Interviewer: How does a nanobody grip a stretch of beta strands where greasy and aromatic side chains lie beside charged arginines? That is the problem posed by our target, a quercetin 2,3-dioxygenase C-terminal cupin domain-containing protein from Zooshikella ganghwensis.

The target sequence is MMHQDAWLYRLRLAPNETMRLSTKNRTGYLHIISGQALLAGQQFTSGDGLGNFSQTPLHLTAGKEGLEGLWFDLPK

The starting nanobody, numbered sequentially rather than by an antibody scheme, is QVQLVESGGGLVQAGDSLRLSCAASGRTGGIYVMAWFRQAPGKEREFVAAIIWVIGSPYYADSVRGRFTISKDNAKNTVNLRMNSLKSEDTAIYYCAAPADIDVMPVGDEDYYYYWGQGTQVTVSS

The two are predicted to dock like this:
């Protein structure tokens, strides 16, 4: 029996679609594969990585080309 | 398709260090996690360590935390496992593994890993 405390999620958002991300007591990392992501008034694109998100829910918005990315949900 | 090849195993004494390498080849552009598992004689295969390929963030099983270090070498397309302070309990065949294109996985669960190397033997004598 093995305890697993790290998770990988593939994200696929349609153009302008939004998604809520939570980091309560954990660390999240977002990696952009293709498209664009708008977060906290800033735009991120292919190859960008974002870590150490706040402890409150974040709102992620895909750009005009949509968004494909990876969300890593990690222990602190 | 992806091929994984482990190297660096051998016979060492307790307290020694050893470095394993995993070379990845083929269509590796969709690989975002690589992990090491091990299987000791008569035991089930168990998770050892994983690295998130694009950011280099490591994760370890409790039994090896503080003694083993996983890292990647982007220039050589390899993942390395530096094993320090080896114990006889570390004796096992060590496997490198990577998932296929999947949407959700727990990083340490072997059932989510599709690509596997053939393994390299590490034997730690006391």
């Amino acid at each position: 029996m093995m305890h697993q405390d790290a998770w990988l999620y593939r994200l696929r958002l349609a153009p302008n679609e939004t998604m809520r991300l939570s980091t309560k007591n954990r660390t999240g990392y977002l990696h952009i594969i293709s498209g664009q992501a708008l977060l906290a008034g800033q735009q991120f694109t292919s190859g960008d990585g974002l870590g150490n998100f706040s402890q409150t829910p974040l709102h992620l918005t895909a750009g005009k080309e949509g968004l494909e990315g990876l969300w890593f949900d990690l222990p602190k | 398709q992806v091929q994984l090849v482990e190297s660096g195993g051998g016979l060492v004494q307790a307290g020694d260090s050893l470095r394993l390498s995993c070379a990845a080849s083929g269509r590796t552009g969709g690989i975002y996690v690589m992990a090491w598992f091990r299987q000791a004689p008569g035991k089930e295969r168990e998770f050892v360590a994983a690295i998130i390929w694009v950011i280099g963030s490591p994760y370890y099983a409790d039994s090896v935390r503080g003694r083993f270090t996983i890292s990647k070498d982007n220039a050589k397309n390899t993942v390395n496992l530096r094993m320090n302070s080896l114990k006889s309990e570390d004796t096992a065949i060590y496997y490198c593994a990577a998932p296929a294109d999947i949407d959700v996985m727990p990083v340490g669960d072997e059932d989510y890993y599709y690509y596997w190397g053939q393994g390299t033997q590490v034997t730690v004598s006391s």

Designer: All the structures and binding effects here come from computer modelling, not measurement. At the start, the binder's CDR3 loop forms backbone hydrogen bonds with target A6, L8 and R10, while CDR1 and CDR2 rest on a largely hydrophobic patch. Each variant is compared with the working design, the best so far.

Interviewer: Take Y32F/S57V/I102V/M105R. Binder Y32, in CDR1, contacts target I33 and L70, and M105, in CDR3, lies against target L8. S57 and I102 only graze the target. Keep or toss?

Designer: Toss; predicted binding worsens. No reliable pose emerges. Arginine may suit the greasy L8 poorly, but no mutation is isolated.

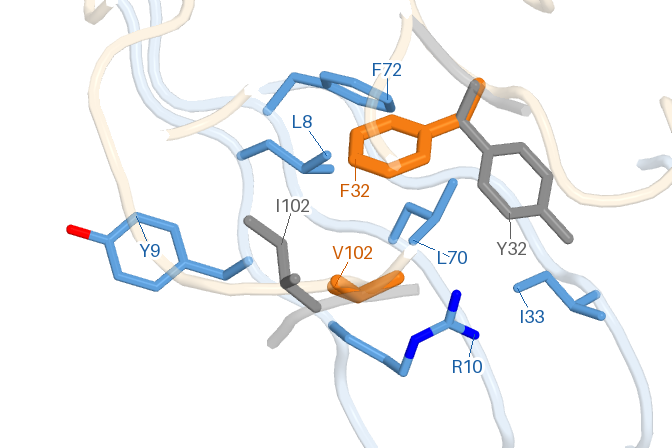
Y32F and I102V, overlaid on the earlier pose near target R10, I33 and L70, with old side chains gray, new ones orange and target residues blue. These views use one predicted model apiece and draw its polar contacts as dashes; a bond that most other predictions lack is treated as absent in the text.

Interviewer: What is the impact of V33K/I52L/D101Y/D109W? Binder I52, in CDR2, contacts target F72, and D101 forms a salt bridge with target R10. V33 and D109 make marginal contact.

Designer: Predicted binding strength decreases, again without a trustworthy pose. Removing the acid, or putting lysine near hydrophobic residues, could be responsible.

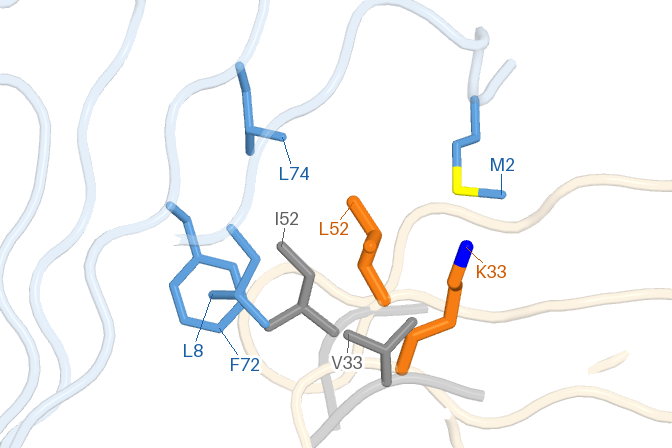
I52L and V33K near target L8, F72 and L74.

Interviewer: Would you expect I52S alone, at that contact with target F72, to loosen the hold?

Designer: Yes, it loosens in the model, which cannot place the binder with confidence. Serine is probably too small and polar to cover the ring.

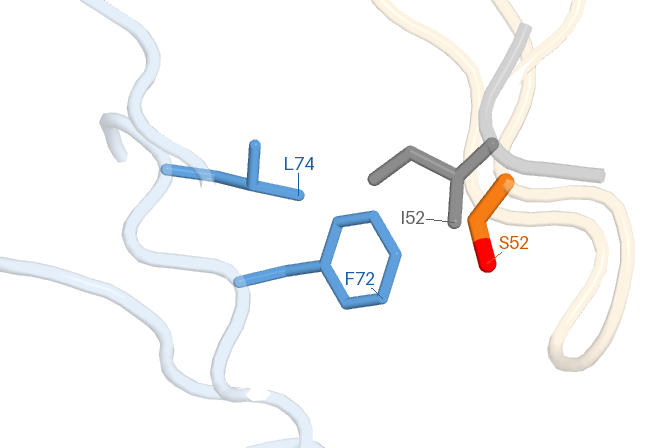
I52S beside target F72 and L74.

Interviewer: V104S changes a CDR3 valine resting on target W7 and Y9. Keep or toss?

Designer: Either; predicted binding is about the same, so the starting design stays. Serine retains target Y9 but loses W7, while binder Y59 picks up target Q4, perhaps compensating.

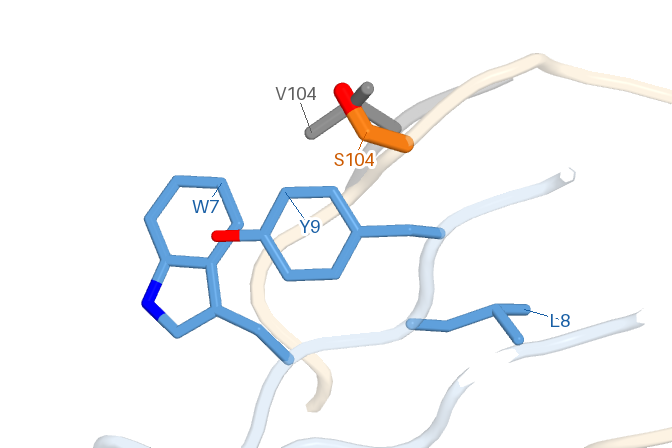
V104S with target W7, L8 and Y9.

Interviewer: What does S57K/D103E/P106N/D109E do? Binder D103 pairs its backbone with target R10, and P106 touches target Q4 and W7. S57 skims target L74, and D109 skims Q4.

Designer: Predicted binding strength increases, and this becomes the working design. E103 keeps the backbone bond and adds a salt bridge to target R12, plausibly through its longer reach. N106 hydrogen-bonds to the backbone of target Q4, while K57 and E109 remain peripheral. The credit cannot be divided among them.

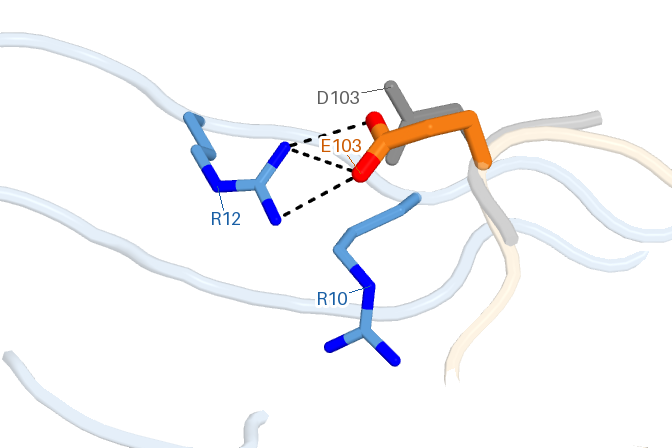
D103E with target R10 and R12.

Interviewer: Would Y32N/G108R loosen the hold? Binder Y32 now spans target H31, I33 and L70, and G108 brushes target H3 and Q4.

Designer: Yes, the predicted hold is weaker. Of those three partners, N32 retains only L70, and R108 makes little contact. Binder M105 also loses its packing against target L8. Shrinking the tyrosine may leave the patch underfilled, though the arginine could contribute.

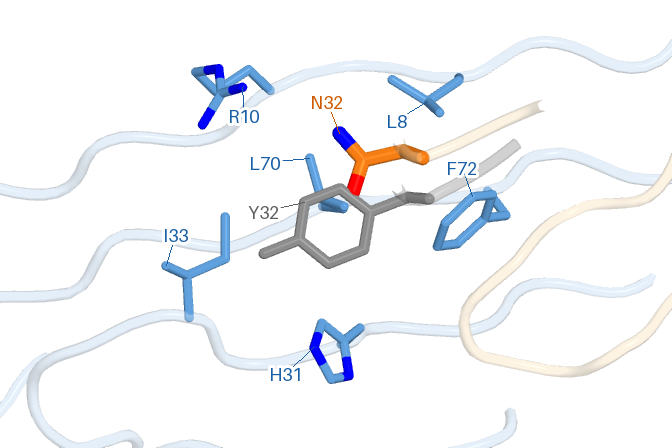
Y32N near target H31, I33 and L70.

Interviewer: Y59F removes the hydroxyl from a CDR2 ring lying on target Q4, A6 and P75. Keep or toss?

Designer: Keep; computed binding improves, and F59 carries forward. It holds target A6 and P75 but lets go of Q4, while binder N106 gains target H3. Those nonpolar neighbours probably favor a ring with no hydroxyl to satisfy.

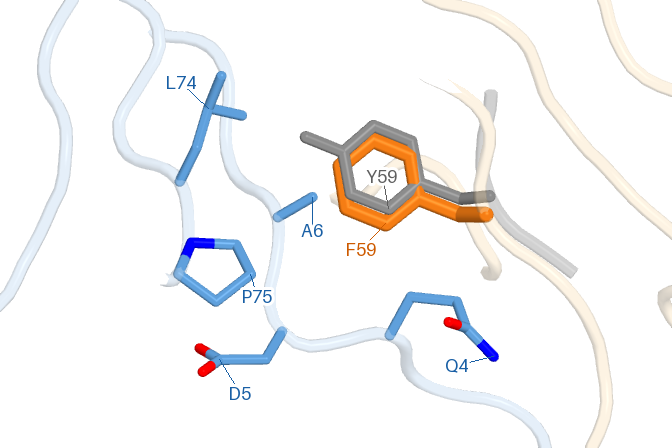
Y59F beside target Q4, A6 and P75.

Interviewer: Identify the impact of E103M. The binder's glutamate bonds to the backbone of target R10 and pairs its charge with R12.

Designer: Predicted binding strength decreases. Methionine preserves the R10 contacts but cannot form the salt bridge. Binder D101 takes over target R12, apparently not enough, and binder I102 loses a backbone hydrogen bond to target R10.

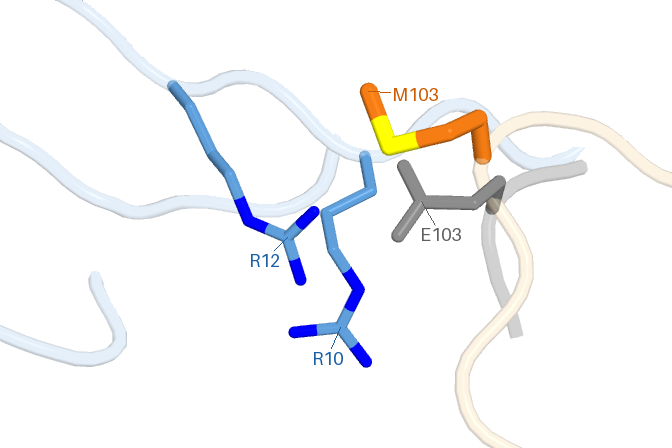
E103M with target R10 and R12.

Interviewer: Would Y32V/V54L/I55V/M105I loosen things? Binder Y32 touches target H31 and L70. In CDR2, V54 meets target Y29 and F72, and I55 meets Y29. M105 lies along target L8.

Designer: Yes, the modelled hold is far looser. V32 makes only glancing contact, L54 shifts to target I33, and V55 to H31, while I105 keeps L8. The hydrophobic patch seems to need particular shapes as well as greasiness.

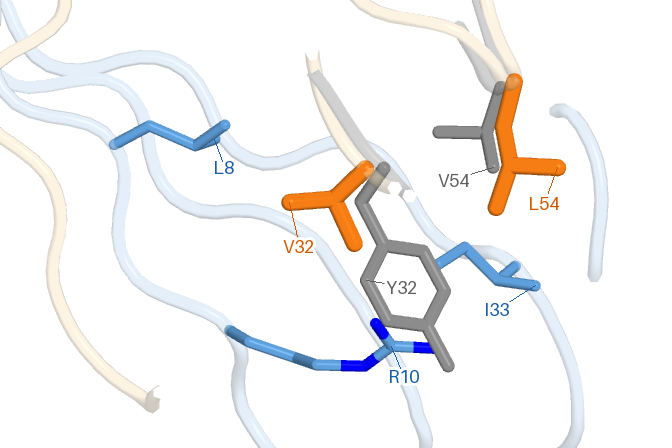
Y32V and V54L near target L8, R10 and I33, with the old binder overlaid on the new pose.

Interviewer: Y32L/E103K replaces the ring on target H31 and L70 and the acid paired with target R12. Keep or toss?

Designer: Toss; binding is predicted to worsen. L32 touches target L8 and L70 but misses H31, and CDR2's contacts rearrange. K103 keeps only the backbone bond. A positive charge beside two target arginines is a likely liability, although it is not isolated.

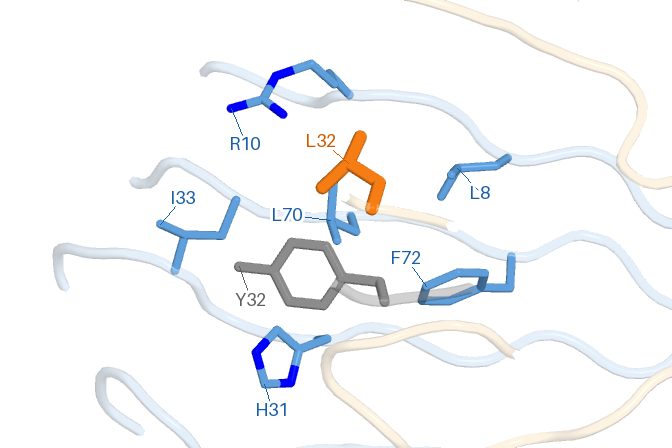
Y32L near target L8, H31 and L70.

Interviewer: How does N106F/V107P affect binding? Binder N106 touches target H3 and W7 and bonds to Q4's backbone. V107 pairs its backbone with target A6.

Designer: Predicted strength falls sharply, with no dependable pose. Proline lacks a backbone NH and may disrupt the strand pairing, while phenylalanine cannot replace asparagine's hydrogen bond.

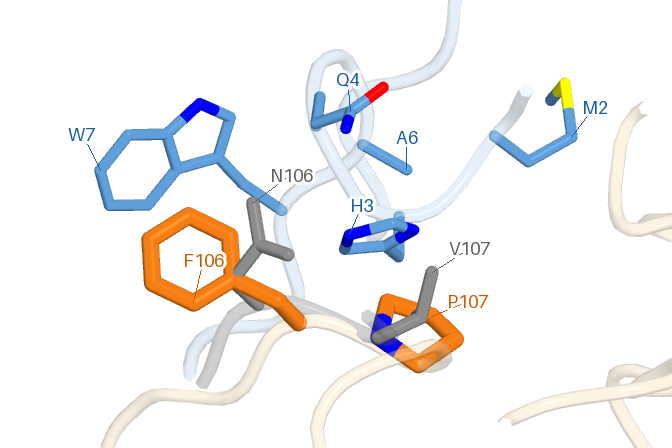
N106F and V107P near target Q4, A6 and W7.

Interviewer: Would Y32I/I52L/M105Y/V107P loosen the hold? The old residues contact, respectively, target H31 and L70, F72 and L74, L8, and Q4 and A6.

Designer: Yes, greatly, according to the model, and the pose is uncertain. V107P and I52L each appeared in an earlier losing variant, making them suspects, but neither appears alone.

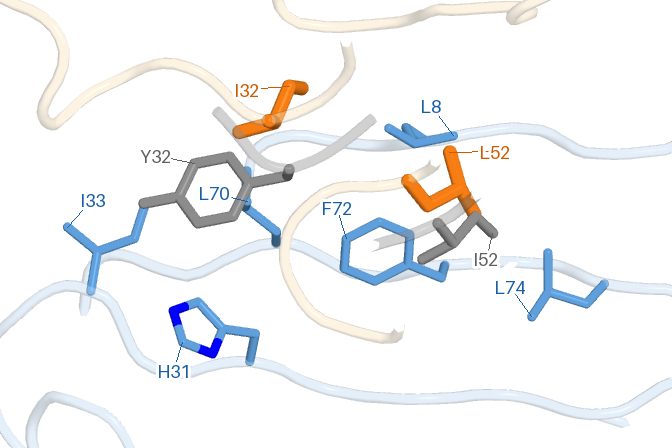
Y32I and I52L near target H31, L70, F72 and L74.

Interviewer: Consider K57R/V104I. Binder K57, in CDR2, skims target L74 and P75, and V104 rests on target W7 and Y9. Keep or toss?

Designer: Keep; predicted binding improves, giving a new working design. R57 hydrogen-bonds to the backbone of target P75, I104 retains both aromatics, and binder I102 gains target L70. Arginine's bond may matter more, since position 104 tolerated serine, but the two are not separated.

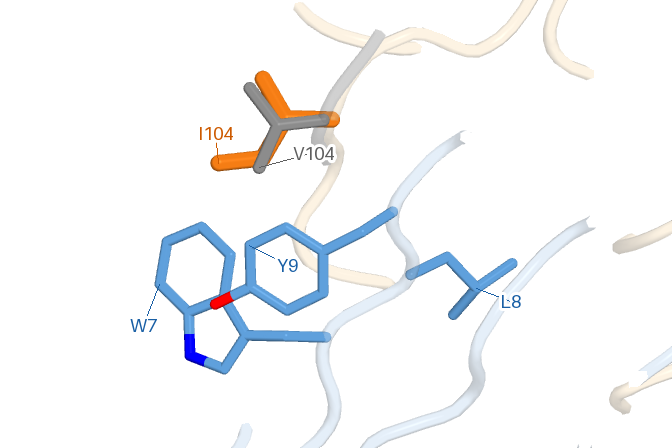
V104I against target W7, L8 and Y9.

Interviewer: Identify the impact of N106I, where the binder's asparagine bonds to the backbone of target Q4 and touches W7.

Designer: Computed binding strength decreases. Isoleucine contacts target D5 and W7 but loses the hydrogen bond. Binder framework residues F47 and Y60 also release target Q4, suggesting that asparagine helps position this loop of the target.

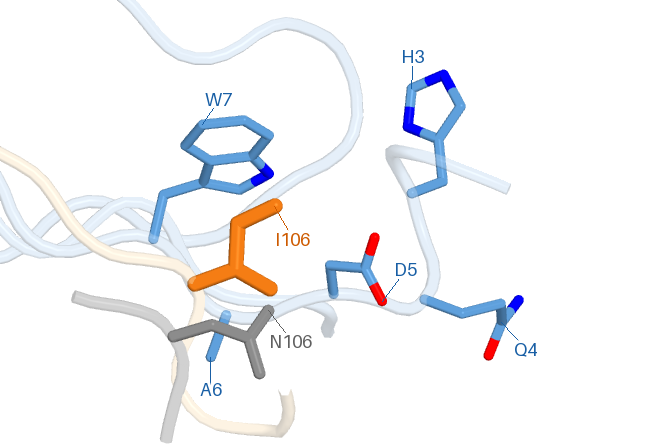
N106I near target Q4, D5 and W7.

Interviewer: Would you expect M105F to loosen the hold? The binder's methionine meets target L8 through both backbone and side chain.

Designer: No, it is predicted to tighten it, and F105 joins the working design. Both L8 contacts persist. Binder I55 gains target F72, while binder V107 loses target Q4. A rigid ring may fit more snugly, though the contacts alone do not explain the gain.

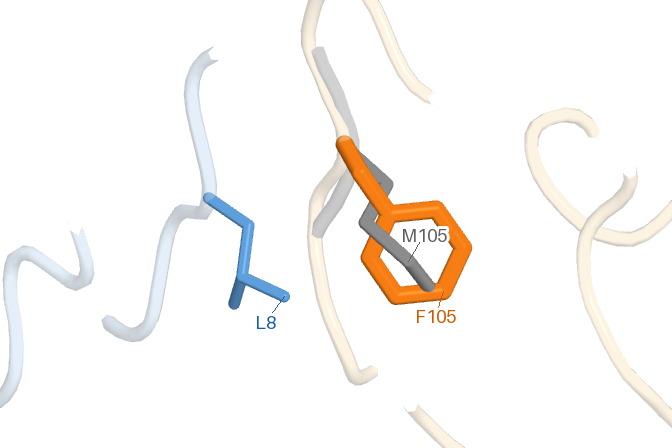
M105F against target L8.

Interviewer: In R57S/I104E/F105M/N106R, binder R57 and N106 start out bonded to the backbones of target P75 and Q4, respectively. I104 covers target W7 and Y9, and F105 meets L8. Keep or toss?

Designer: Toss; predicted binding is far worse. S57 has no lasting contact, E104 loses target W7, and M105 keeps L8. R106 gains a salt bridge to target D5, which apparently cannot offset two lost hydrogen bonds and the return to methionine.

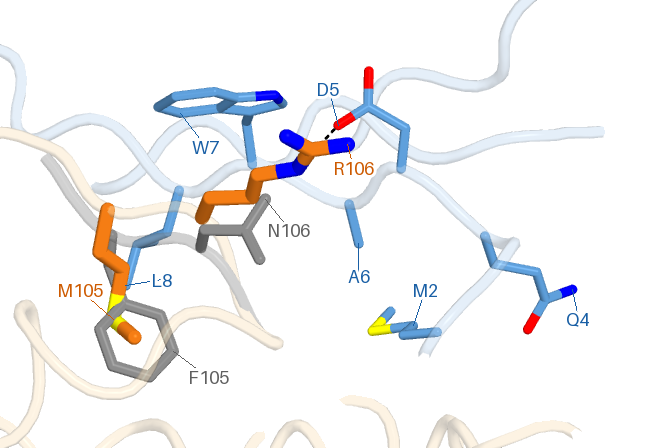
N106R and F105M near target Q4, D5, W7 and L8.

Interviewer: Which design comes out best overall?

Designer: The one carrying S57R/Y59F/D103E/V104I/M105F/P106N/D109E. Its predicted binding is far better than the start's, and its interface is modelled with confidence.

Its sequence is QVQLVESGGGLVQAGDSLRLSCAASGRTGGIYVMAWFRQAPGKEREFVAAIIWVIGRPFYADSVRGRFTISKDNAKNTVNLRMNSLKSEDTAIYYCAAPADIEIFNVGEEDYYYYWGQGTQVTVSS

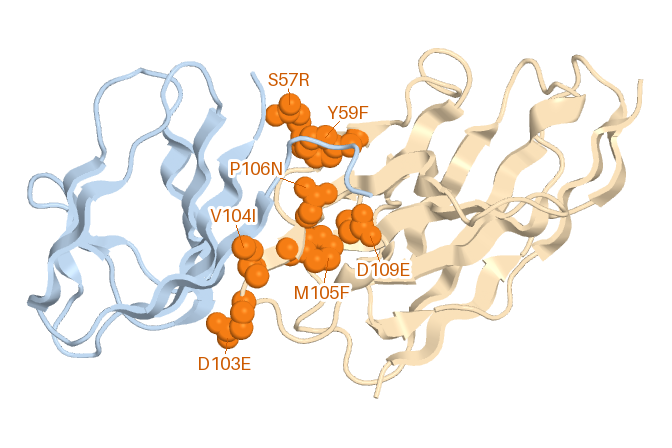
The final complex, with the target pale blue, the binder pale orange and side chains that differ from the start as orange spheres.

Interviewer: So what does this target want from a binder?

Designer: The predictions favor a CDR3 whose backbone pairs with target R10, L8 and A6 through positions 103, 105 and 107. Along that strand, they favor glutamate at 103 for target R12, phenylalanine at 105 for L8, and asparagine at 106 for Q4's backbone. Position 104 looks more forgiving.

They also favor hydrophobic cover from binder Y32, I52, V54 and I55 across target Y29, H31, I33, L70, F72 and L74. Binder F59 suits target A6 and P75, with R57 reaching P75's backbone.

The clearest things to avoid are serine at 52, losing the acid at 103, and swapping asparagine 106 for a greasy residue. Replacing Y32 or putting proline at 107 also looks unfavorable, though that evidence comes only from combined mutations.